The target is Gin, the inhibitor of sigma-G, from Peptococcaceae: MRAEVYPVCRQCGQVPRYGLFDGFRIHGNFFCTECQERLLSAEIGSPFYLAMAAGLKEALRQKRGG

We start from this antibody Fv, numbered sequentially along each chain: VH: EVQLVESGGGLVQPGGSLRLSCAASGFTVSDYAMHWVRQAPGKGLEWVGLIQSGKDLTIYDPKFQDRATISADNSKNTAYLQMNSLRAEDTAVYYCARFNPQYFDYWGQGTLVTVSS VL: DIQMTQSPSSLSASVGDRVTITCRASRDIYGALNWYQQKPGKAPKVLIYYTDSLAEGVPSRFSGSGSGTDYTLTISSLQPEDFATYYCLQNDVVPTTFGQGTKVEIK

A model of the two together, with the target as the first chain:
Amino acid sequence: MRAEVYPVCRQCGQVPRYGLFDGFRIHGNFFCTECQERLLSAEIGSPFYLAMAAGLKEALRQKRGG
Amino acid sequence: EVQLVESGGGLVQPGGSLRLSCAASGFTVSDYAMHWVRQAPGKGLEWVGLIQSGKDLTIYDPKFQDRATISADNSKNTAYLQMNSLRAEDTAVYYCARFNPQYFDYWGQGTLVTVSS
Amino acid sequence: DIQMTQSPSSLSASVGDRVTITCRASRDIYGALNWYQQKPGKAPKVLIYYTDSLAEGVPSRFSGSGSGTDYTLTISSLQPEDFATYYCLQNDVVPTTFGQGTKVEIK
């Protein structure tokens, strides 16, 4: 890929090393693998958990292409 | 209190080089994406690049790829921008900025680089 | 890269006026559009992030809207401290790209 753009993670604001292959998109919103893994080990109700859950819910509400 | 302080600006001849510093306090540089943004006098904002020193990742706008080097010294909590082969159009105020998950929440006050004979 | 085009480049307005500034992206940016205010000699200050979320401490007279490629900043009743230059930027991807700016001046 000769793309000179790298996705920014909506949860942590960082760019994952492997770009598009290092996360997933929900209606265009990118979430990196590192944040996904942190969510799986996060304490329910922690600041990280609540922020991630809110971000995922907002992305799921968005419509694309429609 | 979070602070960013840029330094190292000044007058440089065309073809010269400069290293700018961004000293951070109140947070750990390696926990964030640290960005460099510049602004020519009377002009708009232009992104130069970023470093994520905790992930050993540096990304540049292609316009600067072959003559800019962004680095960090985590023991000094400081990021750097080295610019080589400077031209008159590189005259600008150079800012460092911290990116939180949604926006640039802290900026330095900038350091002026003037490229002139 | 993603081109960001602001309109207008400048405008003159009076205290109390409603001001609208638009920003168009060259492709969908999925709502990752921020608005910044900059005064002479100062670093930019965030107003709005992710299209319509008001940053901490920013007065409610500032609001944002839009989707896809088209976004708008509105100042409902212009105050003396709002005379400044305003920038949009996209942060869906890096390189982060800025609009060229809109200078809001006293009429």
């Amino acid at each position: 890929m000769r793309a000179e753009v790298y996705p920014v993670c909506r949860q942590c604001g960082q760019v994952p090393r492997y770009g598009l292959f290092d996360g997933f998109r929900i209606h265009g919103n990118f979430f990196c693998t590192e944040c996904q893994e942190r969510l799986l080990s996060a304490e329910i109700g922690s600041p990280f958990y609540l922020a991630m859950a809110a971000g995922l819910k907002e992305a799921l509400r968005q419509k694309r292409g429609g | 209190e979070v602070q960013l302080v840029e330094s190292g600006g000044g007058l440089v001849q065309p073809g010269g080089s400069l290293r700018l510093s961004c000293a951070a306090s109140g947070f750990t540089v390696s926990d964030y994406a640290m960005h460099w943004v510049r602004q020519a006098p009377g002009k708009g904002l232009e992104w130069v690049g970023l470093i994520q020193s905790g992930k050993d990742l540096t990304i540049y706008d292609p316009k600067f790829q072959d003559r800019a080097t962004i680095s960090a010294d985590n023991s000094k909590n400081t990021a750097y921008l080295q610019m080589n082969s400077l031209r008159a159009e590189d005259t600008a105020v150079y800012y460092c900025a911290r990116f939180n998950p949604q926006y640039f929440d802290y900026w330095g006050q900038g350091t002026l680089v003037t490229v002139s004979s | 890269d993603i081109q960001m085009t602001q309109s207008p480049s400048s405008l003159s307005a009076s205290v109390g006026d409603r001001v609208t500034i638009t920003c168009r992206a060259s492709r969908d940016i999925y709502g990752a559009l921020n608005w910044y205010q900059q005064k002479p000699g100062k670093a930019p200050k965030v107003l709005i992030y992710y299209t319509d979320s008001l940053a901490e401490g920013v007065p409610s007279r500032f609001s944002g809207s839009g989707s896809g490629t088209d976004y708008t900043l509105t100042i409902s009743s212009l105050q003396p401290e709002d005379f400044a230059t305003y920038y949009c930027l996209q942060n869906d991807v890096v390189p982060t790209t800025f609009g060229q700016g809109t200078k809001v001046e006293i009429k």

All structures and binding effects here are model predictions, so experiments might tell a different story.

Our first variant is light-chain Y30F, and predicted binding stays about where it is. The tyrosine in CDR-L1 rests against the target's G28, and phenylalanine does the same. The hydroxyl seems to add little, and the starting design remains our reference, the one to beat.

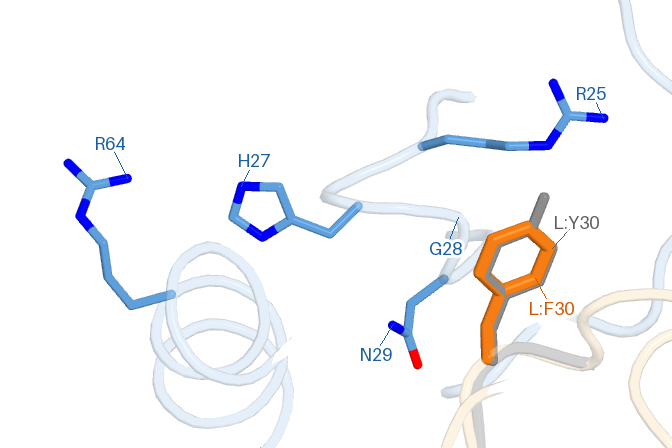
Light-chain Y30F is shown near target H27, G28 and N29, with the old side chain gray, the new one orange and target residues blue. Dashes in these pictures mark polar contacts in a single prediction; the text goes by what most predictions agree on, which may be fewer bonds.

Heavy-chain L57V, in CDR-H2, makes no real difference to predicted binding. Leucine lies against the target's V15, whereas the shorter valine leans on target R17. That looks like an even trade, and we keep the reference.

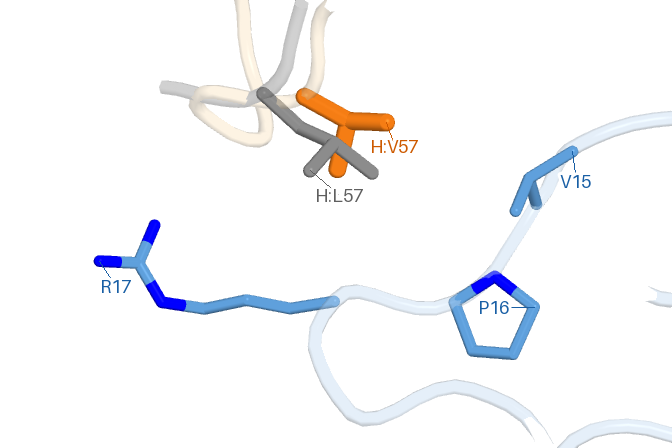
Heavy-chain L57V appears with target V15, P16 and R17.

With heavy-chain D31Q, the prediction is again level. This CDR-H1 residue hydrogen-bonds to the target's Q14 through backbone, before and after the mutation, which may be why the change of side chain matters so little. The aspartate stays.

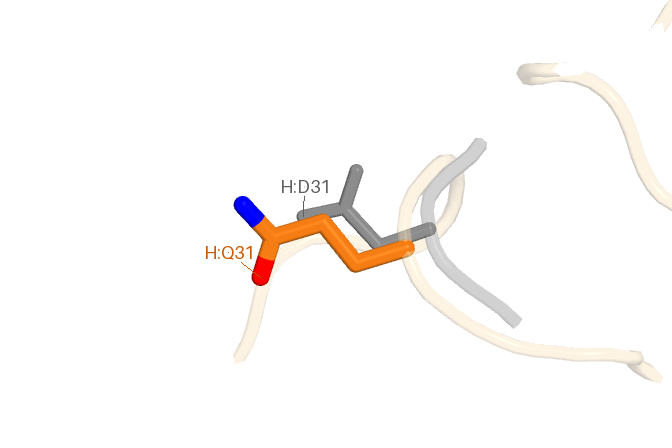
Heavy-chain D31Q is shown with no target residue close enough to draw.

Next comes heavy-chain G54N + light-chain G31D, a pair that is predicted to boost binding. Neither glycine has a steady partner on the target. The new asparagine in CDR-H2 just grazes target Q14, and the aspartate in CDR-L1 sits near target E58, where like charges would normally repel.

Nearby, heavy-chain L57 shifts from target V15 to R17. Light-chain Y30 picks up target H27, light-chain Y50 gains a hydrogen bond to target R10, and light-chain V93 lets go of target V5. The benefit may lie in this resettling, but we can't assign it to either mutation. Both go into the new reference.

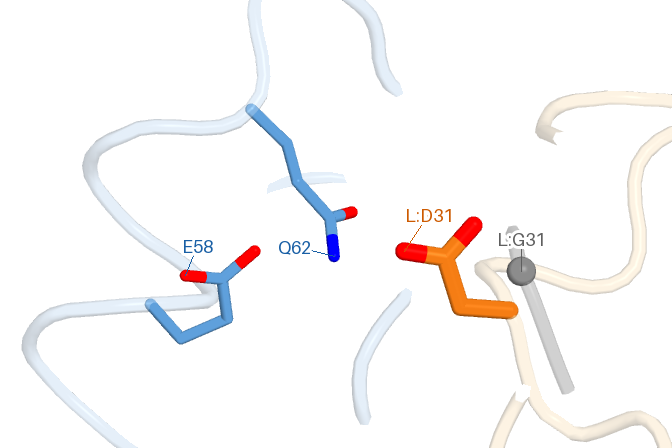
Light-chain G31D is shown beside target E58 and Q62.

On that background, heavy-chain L57F is also predicted to boost binding. Where leucine now reaches only the target's R17, phenylalanine lies against Y6, V15, P16 and R17 together. A broad, flat ring plausibly suits this patch, which offers an aromatic neighbour, aliphatic side chains and the long stem of an arginine. Light-chain Y50 loses hydrogen bonds to target R10 and N29, apparently an affordable price. This variant becomes the reference.

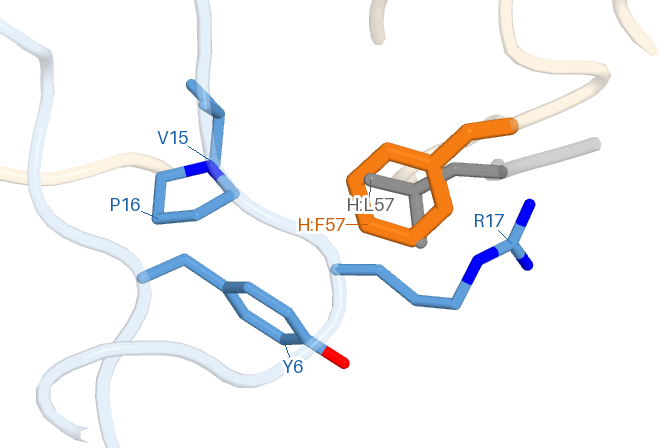
Heavy-chain L57F appears among target Y6, V15, P16 and R17.

Heavy-chain Y32F + F57I is predicted to diminish binding. At position 32, in CDR-H1, either ring only brushes the target's Q14. At position 57, isoleucine keeps target R17 but gives up Y6, V15 and P16, and neighbouring heavy-chain I59 also comes away from V15. Light-chain D31 gains a salt bridge to target R64, and light-chain V93 regains target V5, without making up the difference. Losing the ring at 57 is the likelier cause, though the pair doesn't isolate it. We carry neither mutation forward.

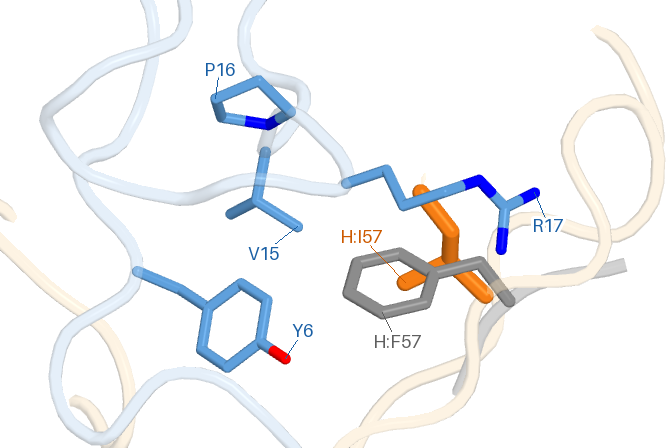
Heavy-chain F57I is drawn with target Y6, V15, P16 and R17.

In CDR-L2, light-chain Y50W leaves predicted binding essentially unchanged. Tryptophan keeps the tyrosine's contact with target R10 and extends to N29. Hydrogen bonds also appear from heavy-chain Q65 to target R2 and, through backbone, from light-chain Y30 to target N29. Extra contacts, then, needn't make a better design, and the reference stands.

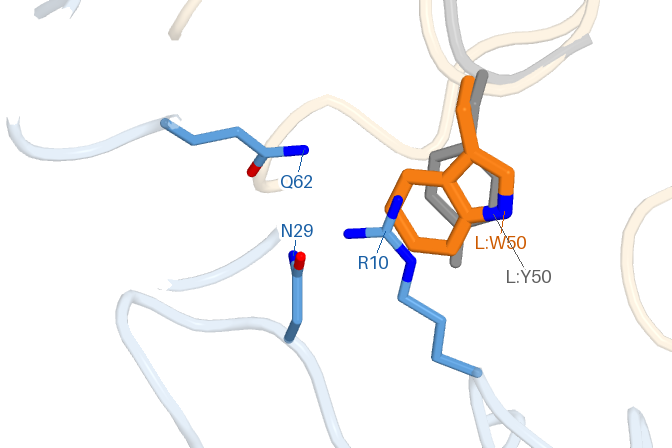
Light-chain Y50W is shown near target R10, N29 and Q62.

What about heavy-chain I59L? It comes out roughly neutral for predicted binding. Isoleucine at this CDR-H2 position touches the target's Y6 and V15, while leucine holds only Y6. Other binder residues still cover V15, which may cushion the loss, and light-chain D31 now rests on target Q62. We stay with isoleucine.

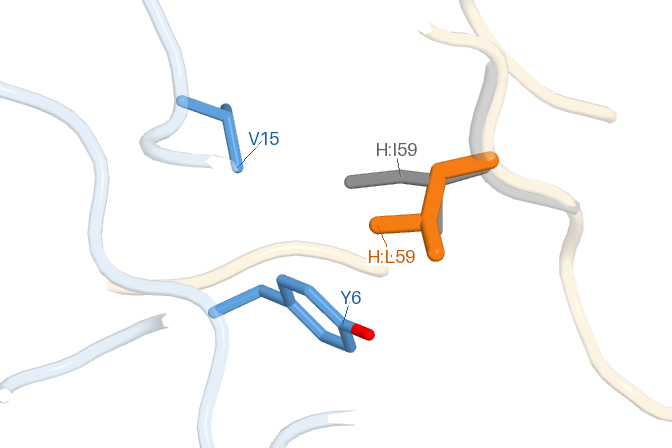
Heavy-chain I59L appears alongside target Y6 and V15.

Light-chain Y30S has little effect on predicted binding. Serine loses the tyrosine's contact with target H27 but stays against G28. Removing a whole ring at so little cost suggests that it isn't bearing much of the load. The reference is unchanged.

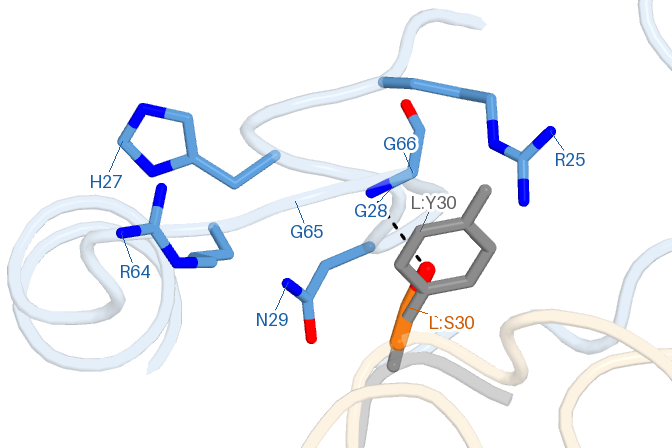
Light-chain Y30S is drawn with target residues including H27, G28, N29 and R64.

Now take heavy-chain K55D, which is predicted to diminish binding sharply. The lysine in CDR-H2 makes a hydrogen bond to the target's Q14 and a salt bridge to its E34. Aspartate loses both, although it keeps the backbone hydrogen bond to target R17 and adds a salt bridge there.

Heavy-chain F57 also slips off target P16, while light-chain S67 and V93 gain contacts with target G65 and V5, respectively. Salt bridges seem not to be interchangeable here: the site appears to prefer a long, positive side chain that reaches both Q14 and E34. We keep the lysine.

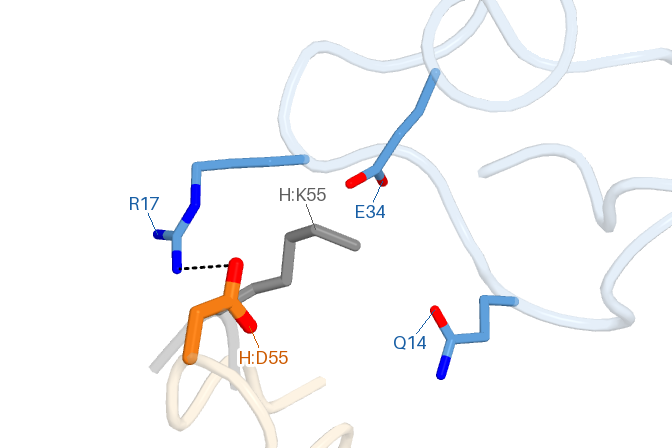
Heavy-chain K55D is shown with target Q14, R17 and E34.

Predicted binding holds steady with light-chain D31N. Aspartate and asparagine each make only glancing contact with the target's Q62, so the negative charge seems dispensable in this setting. The reference retains its aspartate.

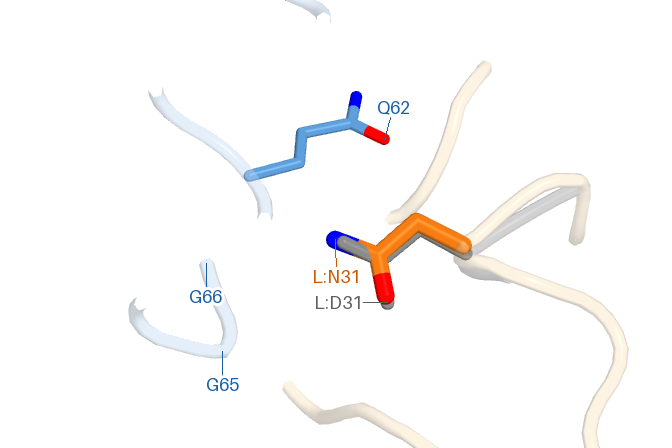
Light-chain D31N appears near target Q62, G65 and G66.

Light-chain Y30F comes up again, now on the current reference, and the prediction hardly moves. Phenylalanine preserves the contacts with target H27 and G28 and adds R64. With tyrosine, phenylalanine and serine all faring alike, this looks like a tolerant position. Tyrosine stays.

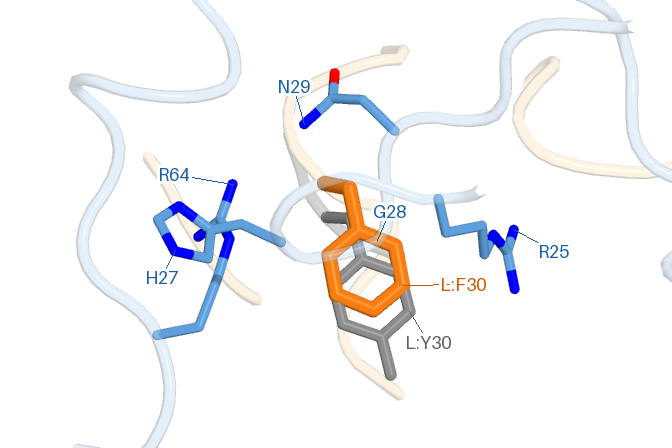
Light-chain Y30F is drawn with target residues including H27, G28 and R64.

In CDR-L3, light-chain D92R is predicted to diminish binding greatly. The aspartate makes a backbone-to-backbone hydrogen bond with the target's V8 and a salt bridge with its R25. The arginine variant can't be placed reliably on the target, so we have no new contacts to read. Putting a positive charge beside R25 is a plausible cause, but that is an inference. We set the variant aside.

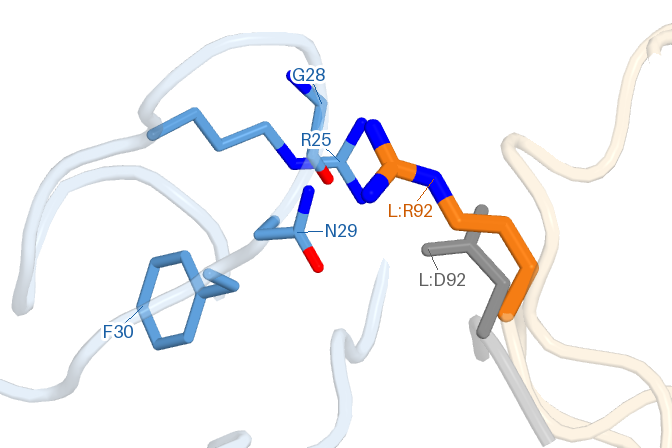
Light-chain D92R is laid onto the earlier design's pose, near target R25, G28, N29 and F30.

One position along, light-chain N91Y is predicted to boost binding. Its own contacts hardly explain why: asparagine skims the target's V8, and tyrosine only skims V8 and R10. More happens around it. Light-chain Y30 gains a backbone hydrogen bond to target R10, while light-chain Y50 leaves R10 to hydrogen-bond with target N29 and lie against E58. The larger side chain may work indirectly, by rearranging its neighbours. This is our new reference.

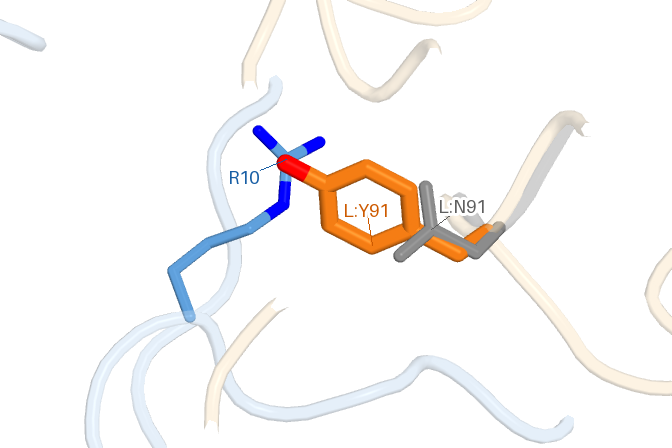
Light-chain N91Y is shown beside target R10.

Heavy-chain F99L, in CDR-H3, diminishes predicted binding. Phenylalanine spans the target's V8 and G13, and leucine reaches only G13. Both side chains are hydrophobic, so the ring's reach and shape probably make the difference. The phenylalanine stays.

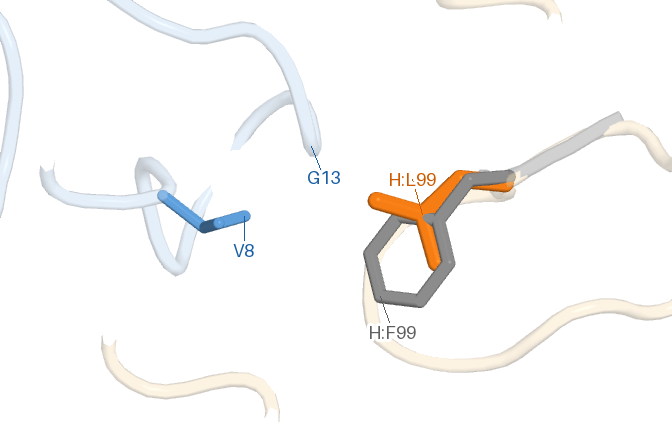
Heavy-chain F99L appears with target V8 and G13.

Together, heavy-chain P101L + light-chain D31E are predicted to diminish binding. In CDR-H3, leucine keeps the proline's contact with target C12 and adds a backbone-to-backbone hydrogen bond with G13. In CDR-L1, the aspartate by now hydrogen-bonds to target Q62, which the longer glutamate merely brushes.

Heavy-chain F99 also loses target V8, and light-chain Y50 loses its bond to target N29, although light-chain Y30 gains target R64. The cost could come from giving up proline's rigidity, from the glutamate's poorer fit, or from both. Neither mutation is kept.

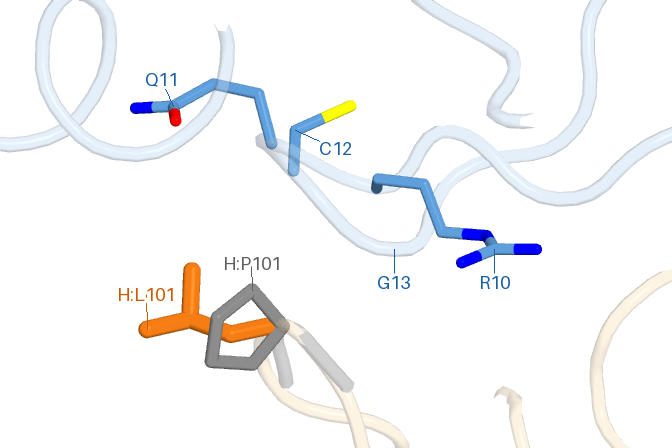
Heavy-chain P101L is drawn with target R10, Q11, C12 and G13.

For light-chain D92L, the prediction is strongly diminished binding. In the current reference, the aspartate forms salt bridges with both R10 and R25 of the target. Leucine keeps the backbone hydrogen bond with target V8 but can pair with neither arginine.

Target R10 trades its bond to light-chain Y30 for contacts with heavy-chain Q102 and light-chain Y50, while heavy-chain F57 and light-chain V93 lose target P16 and P7, respectively. Since a neutral and a positive replacement both fare so poorly, the carboxylate is probably what matters, and we keep it.

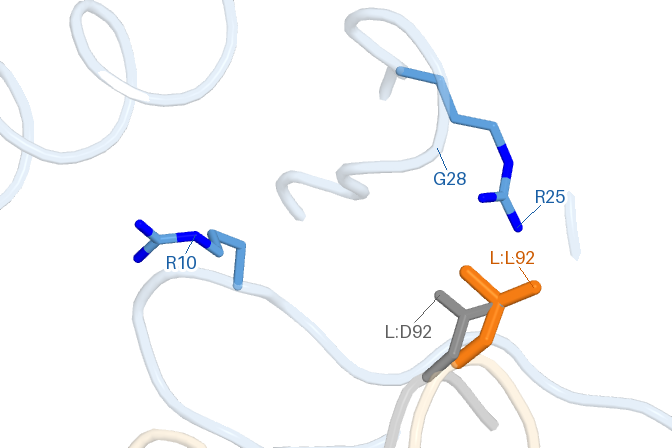
Light-chain D92L is shown near target R10, R25 and G28.

Heavy-chain Q52L, in CDR-H2, is predicted to diminish binding by a wide margin. Leucine sits against the target's Q14 and V15 just as glutamine does, but its side chain can't make the hydrogen bond to the V15 backbone. Farther off, heavy-chain F99 loses target V8 and light-chain V93 loses target P7. The amide seems to provide an anchor that nonpolar contact alone can't replace, and the reference holds.

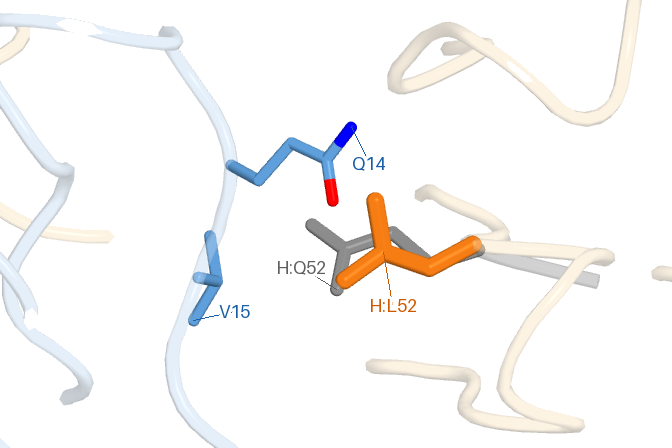
Heavy-chain Q52L appears beside target Q14 and V15.

The best design overall therefore carries heavy-chain G54N + L57F and light-chain G31D + N91Y. It is predicted to bind far better than the starting antibody, with moderate confidence in the modelled interface.

Here is its sequence: VH: EVQLVESGGGLVQPGGSLRLSCAASGFTVSDYAMHWVRQAPGKGLEWVGLIQSNKDFTIYDPKFQDRATISADNSKNTAYLQMNSLRAEDTAVYYCARFNPQYFDYWGQGTLVTVSS VL: DIQMTQSPSSLSASVGDRVTITCRASRDIYDALNWYQQKPGKAPKVLIYYTDSLAEGVPSRFSGSGSGTDYTLTISSLQPEDFATYYCLQYDVVPTTFGQGTKVEIK

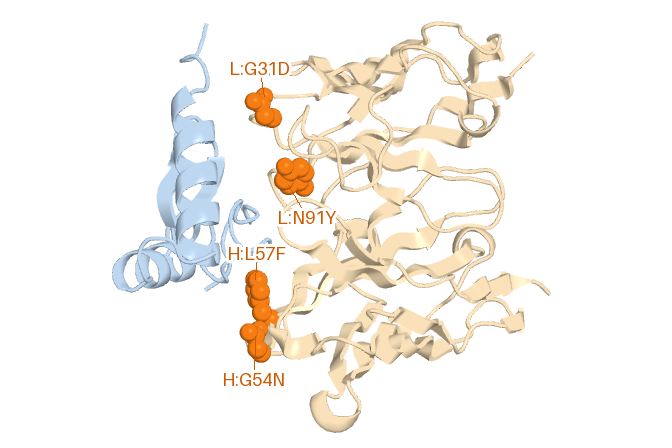
The whole final complex shows the target in pale blue, the binder in pale orange and the side chains that differ from the start as orange spheres.

So what does Gin want from a binder? The predictions favor, above all, well-matched polar anchors: an acidic side chain at light-chain 92 for target R10 and R25, a lysine at heavy-chain 55 for target Q14 and E34, and a glutamine at heavy-chain 52 for the backbone of target V15.

Around those anchors, they favor aromatic rings at heavy-chain 57, across target Y6, V15, P16 and R17, and at heavy-chain 99, over target V8 and G13. CDR-L3 holds target Y6 and V8 through backbone hydrogen bonds, and tyrosine is preferred at light-chain 91, perhaps for its effect on neighbours. Heavy-chain N54 and light-chain D31 are supported only as a pair.

There is room to vary light-chain 30, and the substitutions tried at light-chain 50 and heavy-chain 31 and 59 are tolerated. What the predictions discourage is reversing an anchor's charge, replacing a polar anchor with a hydrophobic side chain, trading the two key rings for smaller aliphatic groups, or combining leucine at heavy-chain 101 with glutamate at light-chain 31.